Q: The target is the flagellar biosynthesis regulator FlhF from Phyllobacteriaceae.

Target sequence: MLNFAYLDALEDDQSSARDSERQIYQKALDLINEAECGEASIGARSEAIHFNIRMWSFFMEDLARPDNACAAEFKAGFISVGIFVLKRLQAMRNDPKLDFTAVKEINETILAGLGRENENLS

Starting antibody Fv, numbered sequentially along the heavy (H:) and light (L:) chains: VH: EVQLVESGGGVVQPGGSLRLSCAASGFTFSSSFMHWVRQAPGKGLEWVSVIYSGGFFIYYADSVKGRFSISRDDSKNSLYLQMNSLRTEDTALYYCAKSELSFSSADGVIYGGMDVWGQGTTVTVSS VL: QSVLTQPPSASGTPGQRVTISCSGSSSNIGSFGVNWYQQLPGTAPKLLIYSNNKRPSGVPDRFSGSKSGTSASLAISGLQSEDEADYYCAAEDSNLRVVFGGGTKLTVL

Predicted structure:
Amino acid sequence: MLNFAYLDALEDDQSSARDSERQIYQKALDLINEAECGEASIGARSEAIHFNIRMWSFFMEDLARPDNACAAEFKAGFISVGIFVLKRLQAMRNDPKLDFTAVKEINETILAGLGRENENLS
Amino acid sequence: EVQLVESGGGVVQPGGSLRLSCAASGFTFSSSFMHWVRQAPGKGLEWVSVIYSGGFFIYYADSVKGRFSISRDDSKNSLYLQMNSLRTEDTALYYCAKSELSFSSADGVIYGGMDVWGQGTTVTVSS
Amino acid sequence: QSVLTQPPSASGTPGQRVTISCSGSSSNIGSFGVNWYQQLPGTAPKLLIYSNNKRPSGVPDRFSGSKSGTSASLAISGLQSEDEADYYCAAEDSNLRVVFGGGTKLTVL
């Protein structure tokens, strides 16, 4: 359902689009895990925050489009979660004491849900 | 026509309860974030509460937390505020308002602010 | 006592440019930006500026906003008598609550 511009060249079925979404969420989590590592580089936290903001903003903009086919109930709930995540990430830019715990949990829950949708497609 | 109409205001004694309603029309209520904002006579605006679309994220001002309860009924396009243990400092004109959802991948979240307001309903808490 | 600090009053003559300041913190304006509301006497507030400097449809371009760090400013150019109103800044904070400034009464002389 979600569509990234760099995936437009692939006229794949919905299974390929779901794999791409999973890859993006996995990248977001990988960056968080790298930022939480004891040997993390000085820019790792900022990179994780920035990527997660871009990812969530992109998904939210796609879901908010009038031609998006997702059920209205799902859109309303997902958008509320996304607003929470984006607000948390924006607060983290200015407060180094705030950690990734809430963002990480939400991303993991979404990633697990994408795995269940993949099983339904198979 | 986008419209919000508050009702349920009145005069109550301290310690009493009151339930405010806000009827919405002209927009997709179920996709909106809804707020209560109050204004005491001759004073400024004070935000009271918000309920997000979906109804799972609810926040209150510290001055009302534990005493007030916000809720929504999307099937009736209605927002509610249950006010318990009322105090004289709760005397105010109570507005309902909706905010827009707005996003930008360049700027992150864009907060649309409260773009539609009702005319308010008056609550007076006095002996 | 407002978390966001505004001057209690401002004034100008028709045609002037006036500014209204709003001072906050890194946990509100610094992280989430600012909105501005106009309240004409006896009416509900009206959204004037959102996301620091954006105007909703129907708001004239003589109203503008800016943000610098933890402070914000509303500017009104070409001041008109109908601009006489109360003006409020507002921001979200890191607890996801909304806070208003104390308001600025603008008088058009």

A: All structures and binding effects here are computed predictions, not measurements.

Q: Would I regret ordering L:E92D?

A: No, predicted binding improves, so it becomes the running best. This CDR-L3 residue keeps its salt bridge with target K87 but stops packing against it. The shorter aspartate may position the charge better.

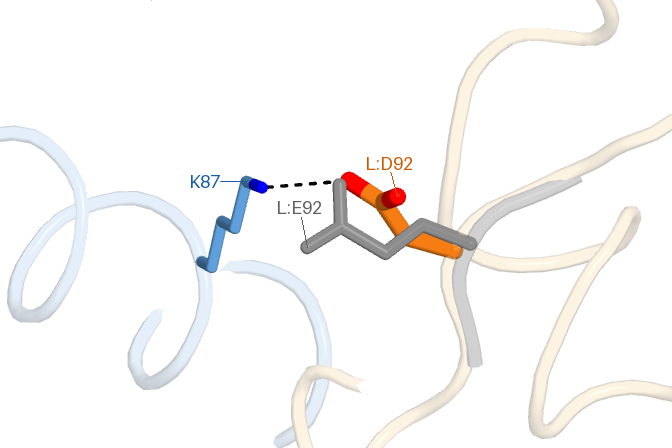
L:E92D beside K87, with the old side chain gray, the new one orange and target residues blue. The close-ups each come from a single predicted structure, whose polar contacts are dashed; the text goes by what most predictions agree on, which may be fewer bonds.

Q: Suppose L:F32W were added. What would happen?

A: Binding would probably weaken sharply, so it is dropped. The CDR-L1 phenylalanine lies against target K87 and A91. Tryptophan may fit less well, but no reliable pose emerges to show why.

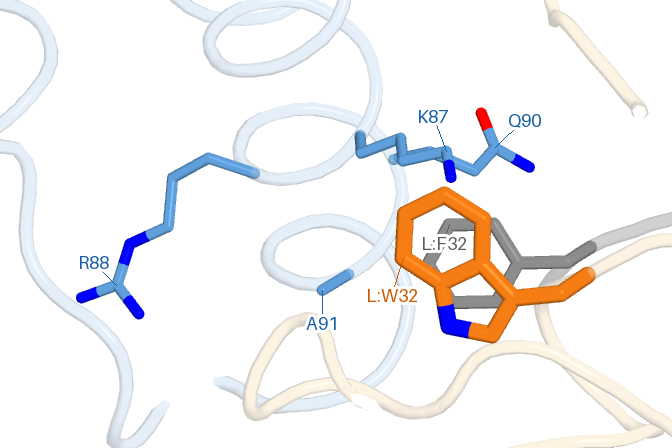
L:F32W with target K87, R88, Q90 and A91.

Q: Is complex formation favoured or disfavoured by H:D107E?

A: Disfavoured, in the prediction, so aspartate stays. It grazes target R54 from CDR-H3, whereas glutamate finds no stable partner. The loop seems to shift: H:V109 and H:Y111 gain packing on target L86 and K87 respectively, while H:I110 loses I83 and L86, and H:S105 loses S57.

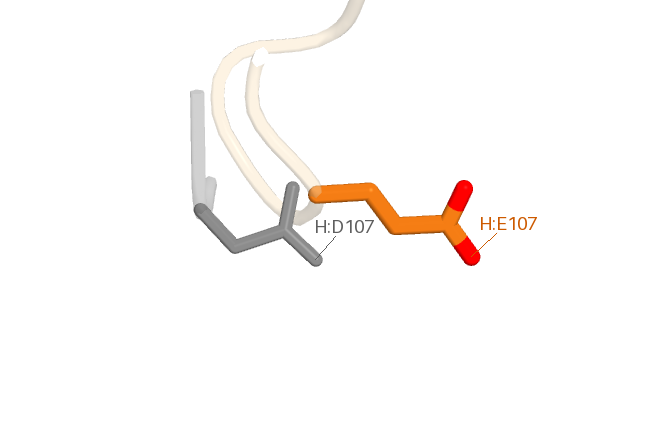
H:D107E, with the old binder laid onto the new pose and no target residue close enough to draw.

Q: Would I regret H:F57M/L:G30S?

A: Probably; predicted binding is far worse, and neither change is kept. In the running best, H:F57 in CDR-H2 covers target S80, V81 and F84, and the L:G30 backbone in CDR-L1 hydrogen-bonds to target N94. The variant cannot be placed confidently, and either change could be responsible.

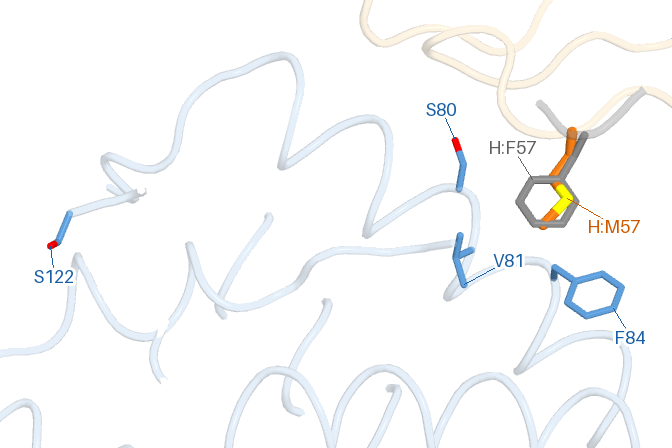
H:F57M with target S80, V81, F84 and S122.

Q: What would H:V109S do to binding?

A: It would likely improve it, and this step is carried forward. The CDR-H3 valine has no lasting contact, while serine brushes target Q90. The H:D107 backbone gains a hydrogen bond to Q90, and H:F103 gains packing on target S57 and L86, though H:Y52 loses I83 and H:S105 loses S57. A small polar residue may let the loop settle better.

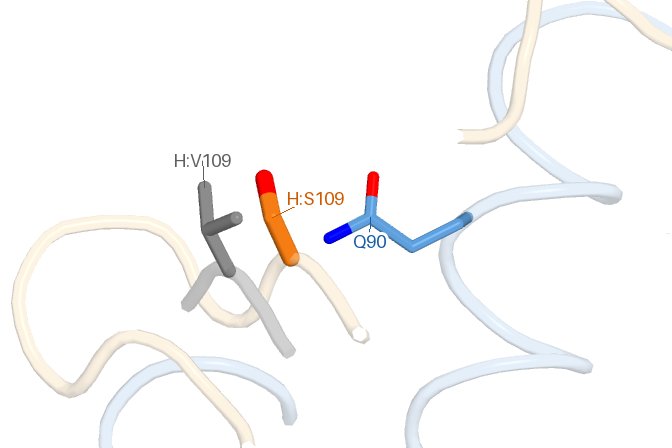
H:V109S beside target Q90.

Q: Does H:G108L favour or disfavour the complex?

A: It is predicted to disfavour it strongly, so glycine stays. Its backbone hydrogen bond from CDR-H3 to target Q90 disappears, as does that of H:D107, and leucine only skims target I53 and Q90. Glycine probably permits a backbone shape that supports both bonds.

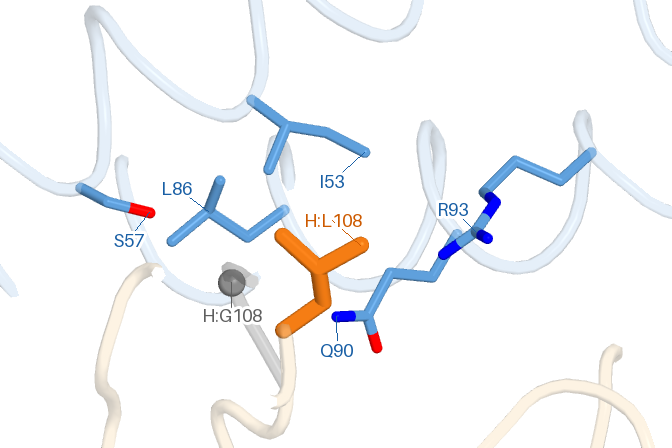
H:G108L with target I53, S57, L86, Q90 and R93.

Q: Is H:G108R/H:I110F/L:G33A an order I'd regret?

A: Probably; computed binding falls steeply, and the running best stands. Beforehand, H:G108 bonds to target Q90, H:I110 rests on target I83, L86 and K87, and L:G33 in CDR-L1 has no consistent contact. Afterwards there is no trustworthy pose. Losing H:G108 may hurt again, but this step cannot separate the three changes.

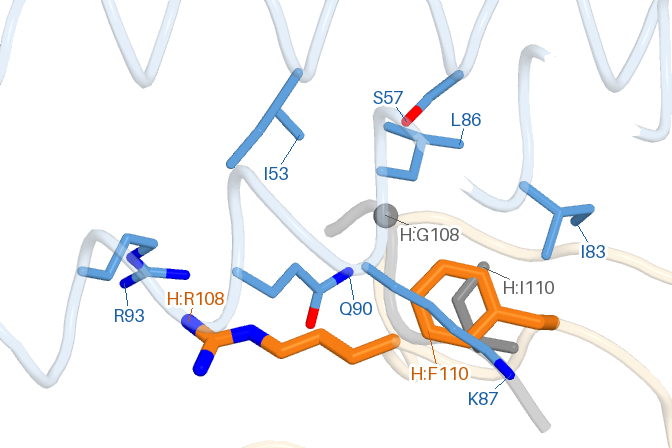
H:G108R/H:I110F amid target residues including I83, L86, K87 and Q90.

Q: Suppose H:F56L were introduced?

A: Predicted binding hardly changes, so phenylalanine remains. This CDR-H2 ring has no steady partner here. Leucine reaches target M1, apparently to little benefit.

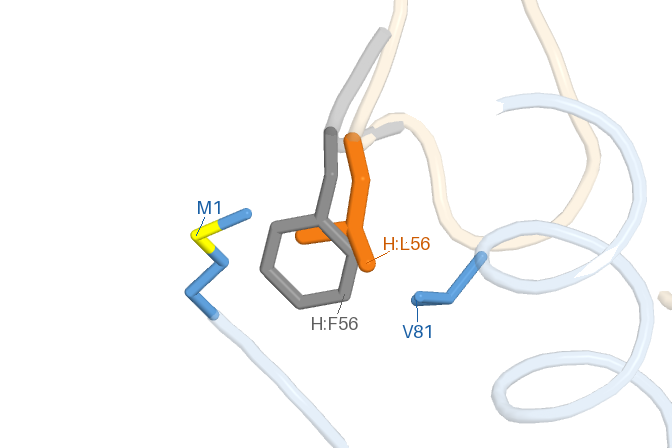
H:F56L with target M1 and V81.

Q: Is the complex favoured or disfavoured by H:S30L/L:N95D/L:L96N?

A: Favoured, as modelled, and all three join the running best. In CDR-H1, serine only grazes target A76, whereas leucine packs against A72, E73 and A76. In CDR-L3, position 95 has no stable contact either way, and L:N96 keeps target F84 but gives up K87, on which L:D92 now packs. Leucine's larger nonpolar surface may help, though no change can be credited alone.

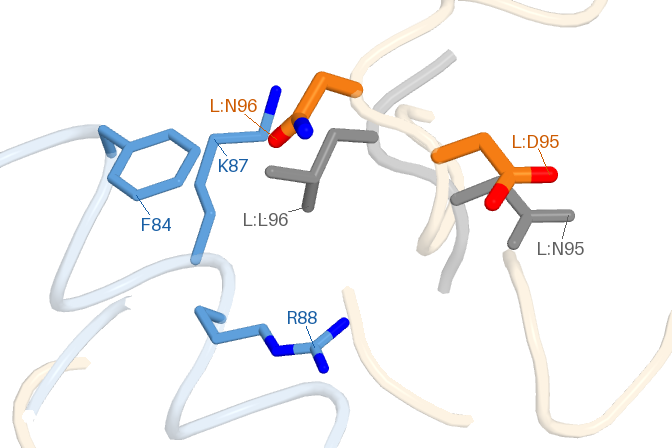
L:N95D/L:L96N with target F84, K87 and R88.

Q: Would I regret ordering H:F56L/L:F32W?

A: Probably; predicted binding worsens, so both are left out. H:F56 by now rests on target G77, while leucine merely brushes V81. L:W32 keeps target K87 and A91 and adds Q90, but L:G30 loses its hydrogen bond to N94 and L:D92 its packing on K87. The larger ring may displace its neighbours, although the leucine could contribute too.

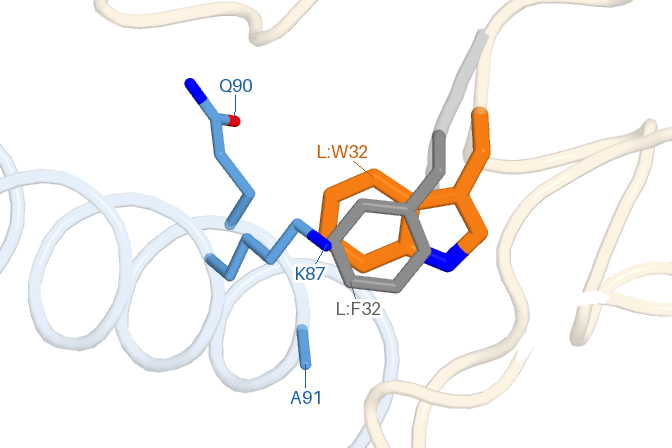
L:F32W with target K87, Q90 and A91.

Q: What would happen with L:D92E?

A: Binding is expected to weaken, so aspartate stays. Both residues pack against target K87 and form the salt bridge, so the contacts don't explain the difference. The preference does agree with the first step.

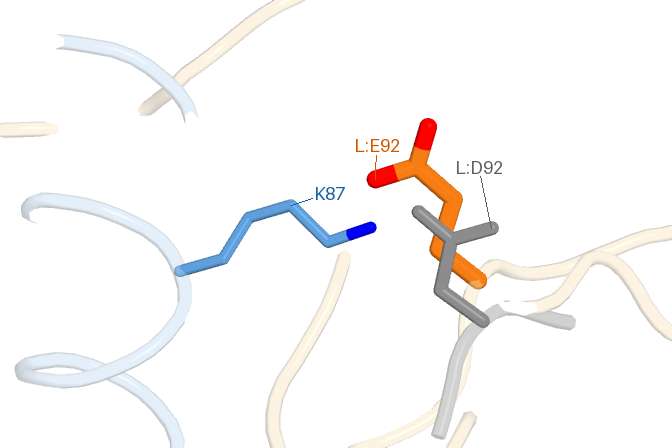
L:D92E beside target K87.

Q: Does H:Y52G/H:L101M/H:S104Y favour or disfavour binding?

A: The prediction is strongly unfavourable, with no dependable pose, and nothing is kept. H:Y52 in CDR-H2 lies against target S80 and F84 and hydrogen-bonds to K87. In CDR-H3, H:L101 meets target I83 and H:S104 skims S57. Glycine removes tyrosine's ring and hydroxyl, a plausible cost that this step doesn't isolate.

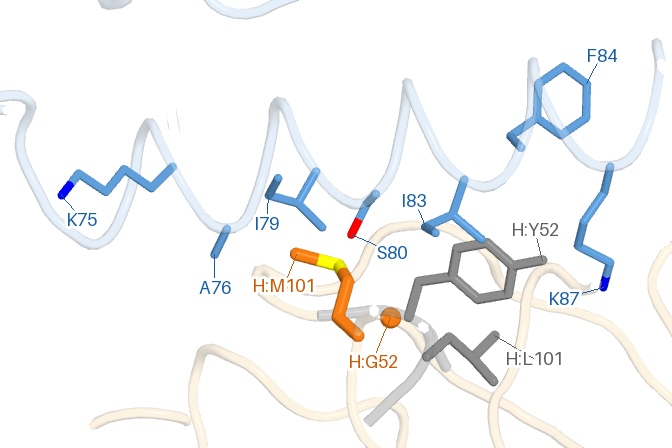
H:Y52G/H:L101M laid onto the earlier design's pose, near target residues including S80, I83, F84 and K87.

Q: Is L:S31R something I'd regret?

A: Probably; modelled binding is much worse, so serine stays. It hydrogen-bonds to target N94 from CDR-L1. Arginine instead bonds to the target's Q90 backbone and packs against R93 and N94, bringing its positive charge close to that of R93. L:G30 also loses its bond to N94, and L:F32 its packing on A91. Repulsion and crowding may outweigh the new contacts.

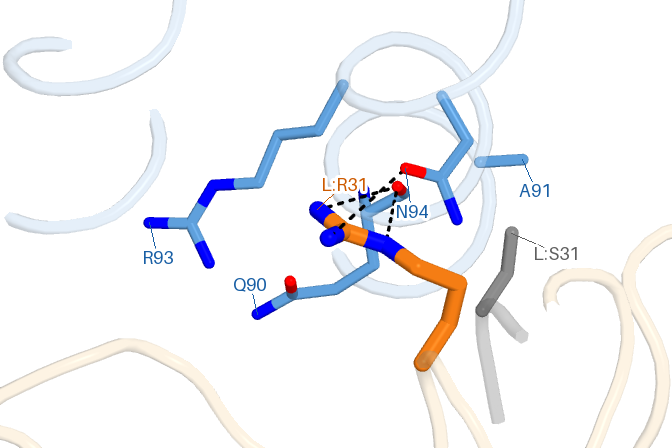
L:S31R with target Q90, A91, R93 and N94.

Q: Suppose H:L101Y/H:F103I were introduced. How would binding respond?

A: It would likely improve, and both CDR-H3 changes are kept. H:Y101 retains leucine's contact with target I83. H:I103 keeps target S57, M60 and L86, trading E61 for I83. Elsewhere, H:F33, H:S53 and H:F56 gain packing on target I79, A76 and S80 respectively, while H:S105 loses a hydrogen bond to E61. Together, the changes may seat the heavy chain more snugly against the helices.

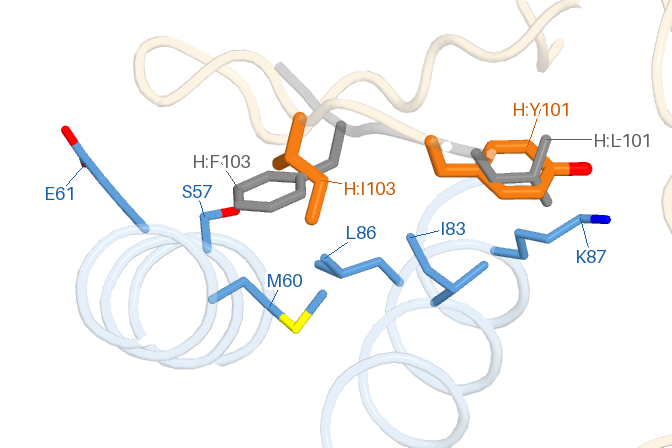
H:L101Y/H:F103I with target S57, M60, E61, I83, L86 and K87.

Q: Which design is best overall?

A: The one carrying H:S30L/H:L101Y/H:F103I/H:V109S/L:E92D/L:N95D/L:L96N. Its predicted binding is far better than at the start, and its interface is modelled confidently.

Its sequence: VH: EVQLVESGGGVVQPGGSLRLSCAASGFTFLSSFMHWVRQAPGKGLEWVSVIYSGGFFIYYADSVKGRFSISRDDSKNSLYLQMNSLRTEDTALYYCAKSEYSISSADGSIYGGMDVWGQGTTVTVSS VL: QSVLTQPPSASGTPGQRVTISCSGSSSNIGSFGVNWYQQLPGTAPKLLIYSNNKRPSGVPDRFSGSKSGTSASLAISGLQSEDEADYYCAADDSDNRVVFGGGTKLTVL

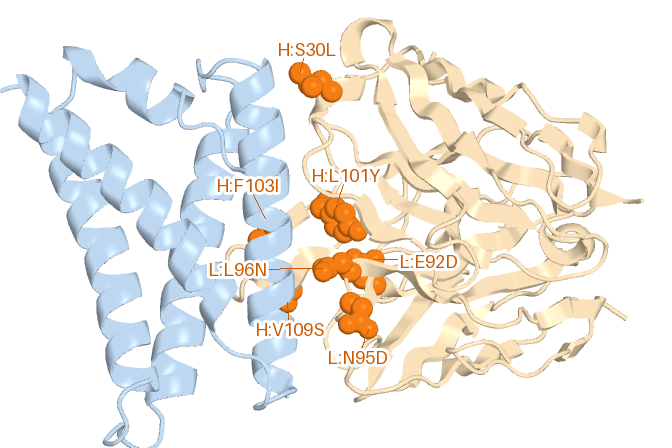
The whole final complex, with the target pale blue, the binder pale orange and side chains that differ from the start as orange spheres.

Q: What does this target want from a binder?

A: The predictions favour nonpolar and aromatic side chains along its helices: H:L30 against target A72, E73 and A76; H:F33, H:F56 and H:F57 along G77 to F84; and H:Y101, H:I103 and H:I110 around I83 and L86. Several of these arrive in combination or are never varied alone, so their individual worth is uncertain.

The favoured polar contacts pair target K87 with the short acid L:D92 and with H:Y52, target A76 and S80 with H:S53, target Q90 with the H:D107 and H:G108 backbones, and target N94 with L:G30 and L:S31. Serine is preferred to valine at H:109.

The predictions argue against lengthening the acids at L:92 or H:107, adding bulk at H:108, enlarging L:F32 to tryptophan, or placing arginine at L:31 beside target R93.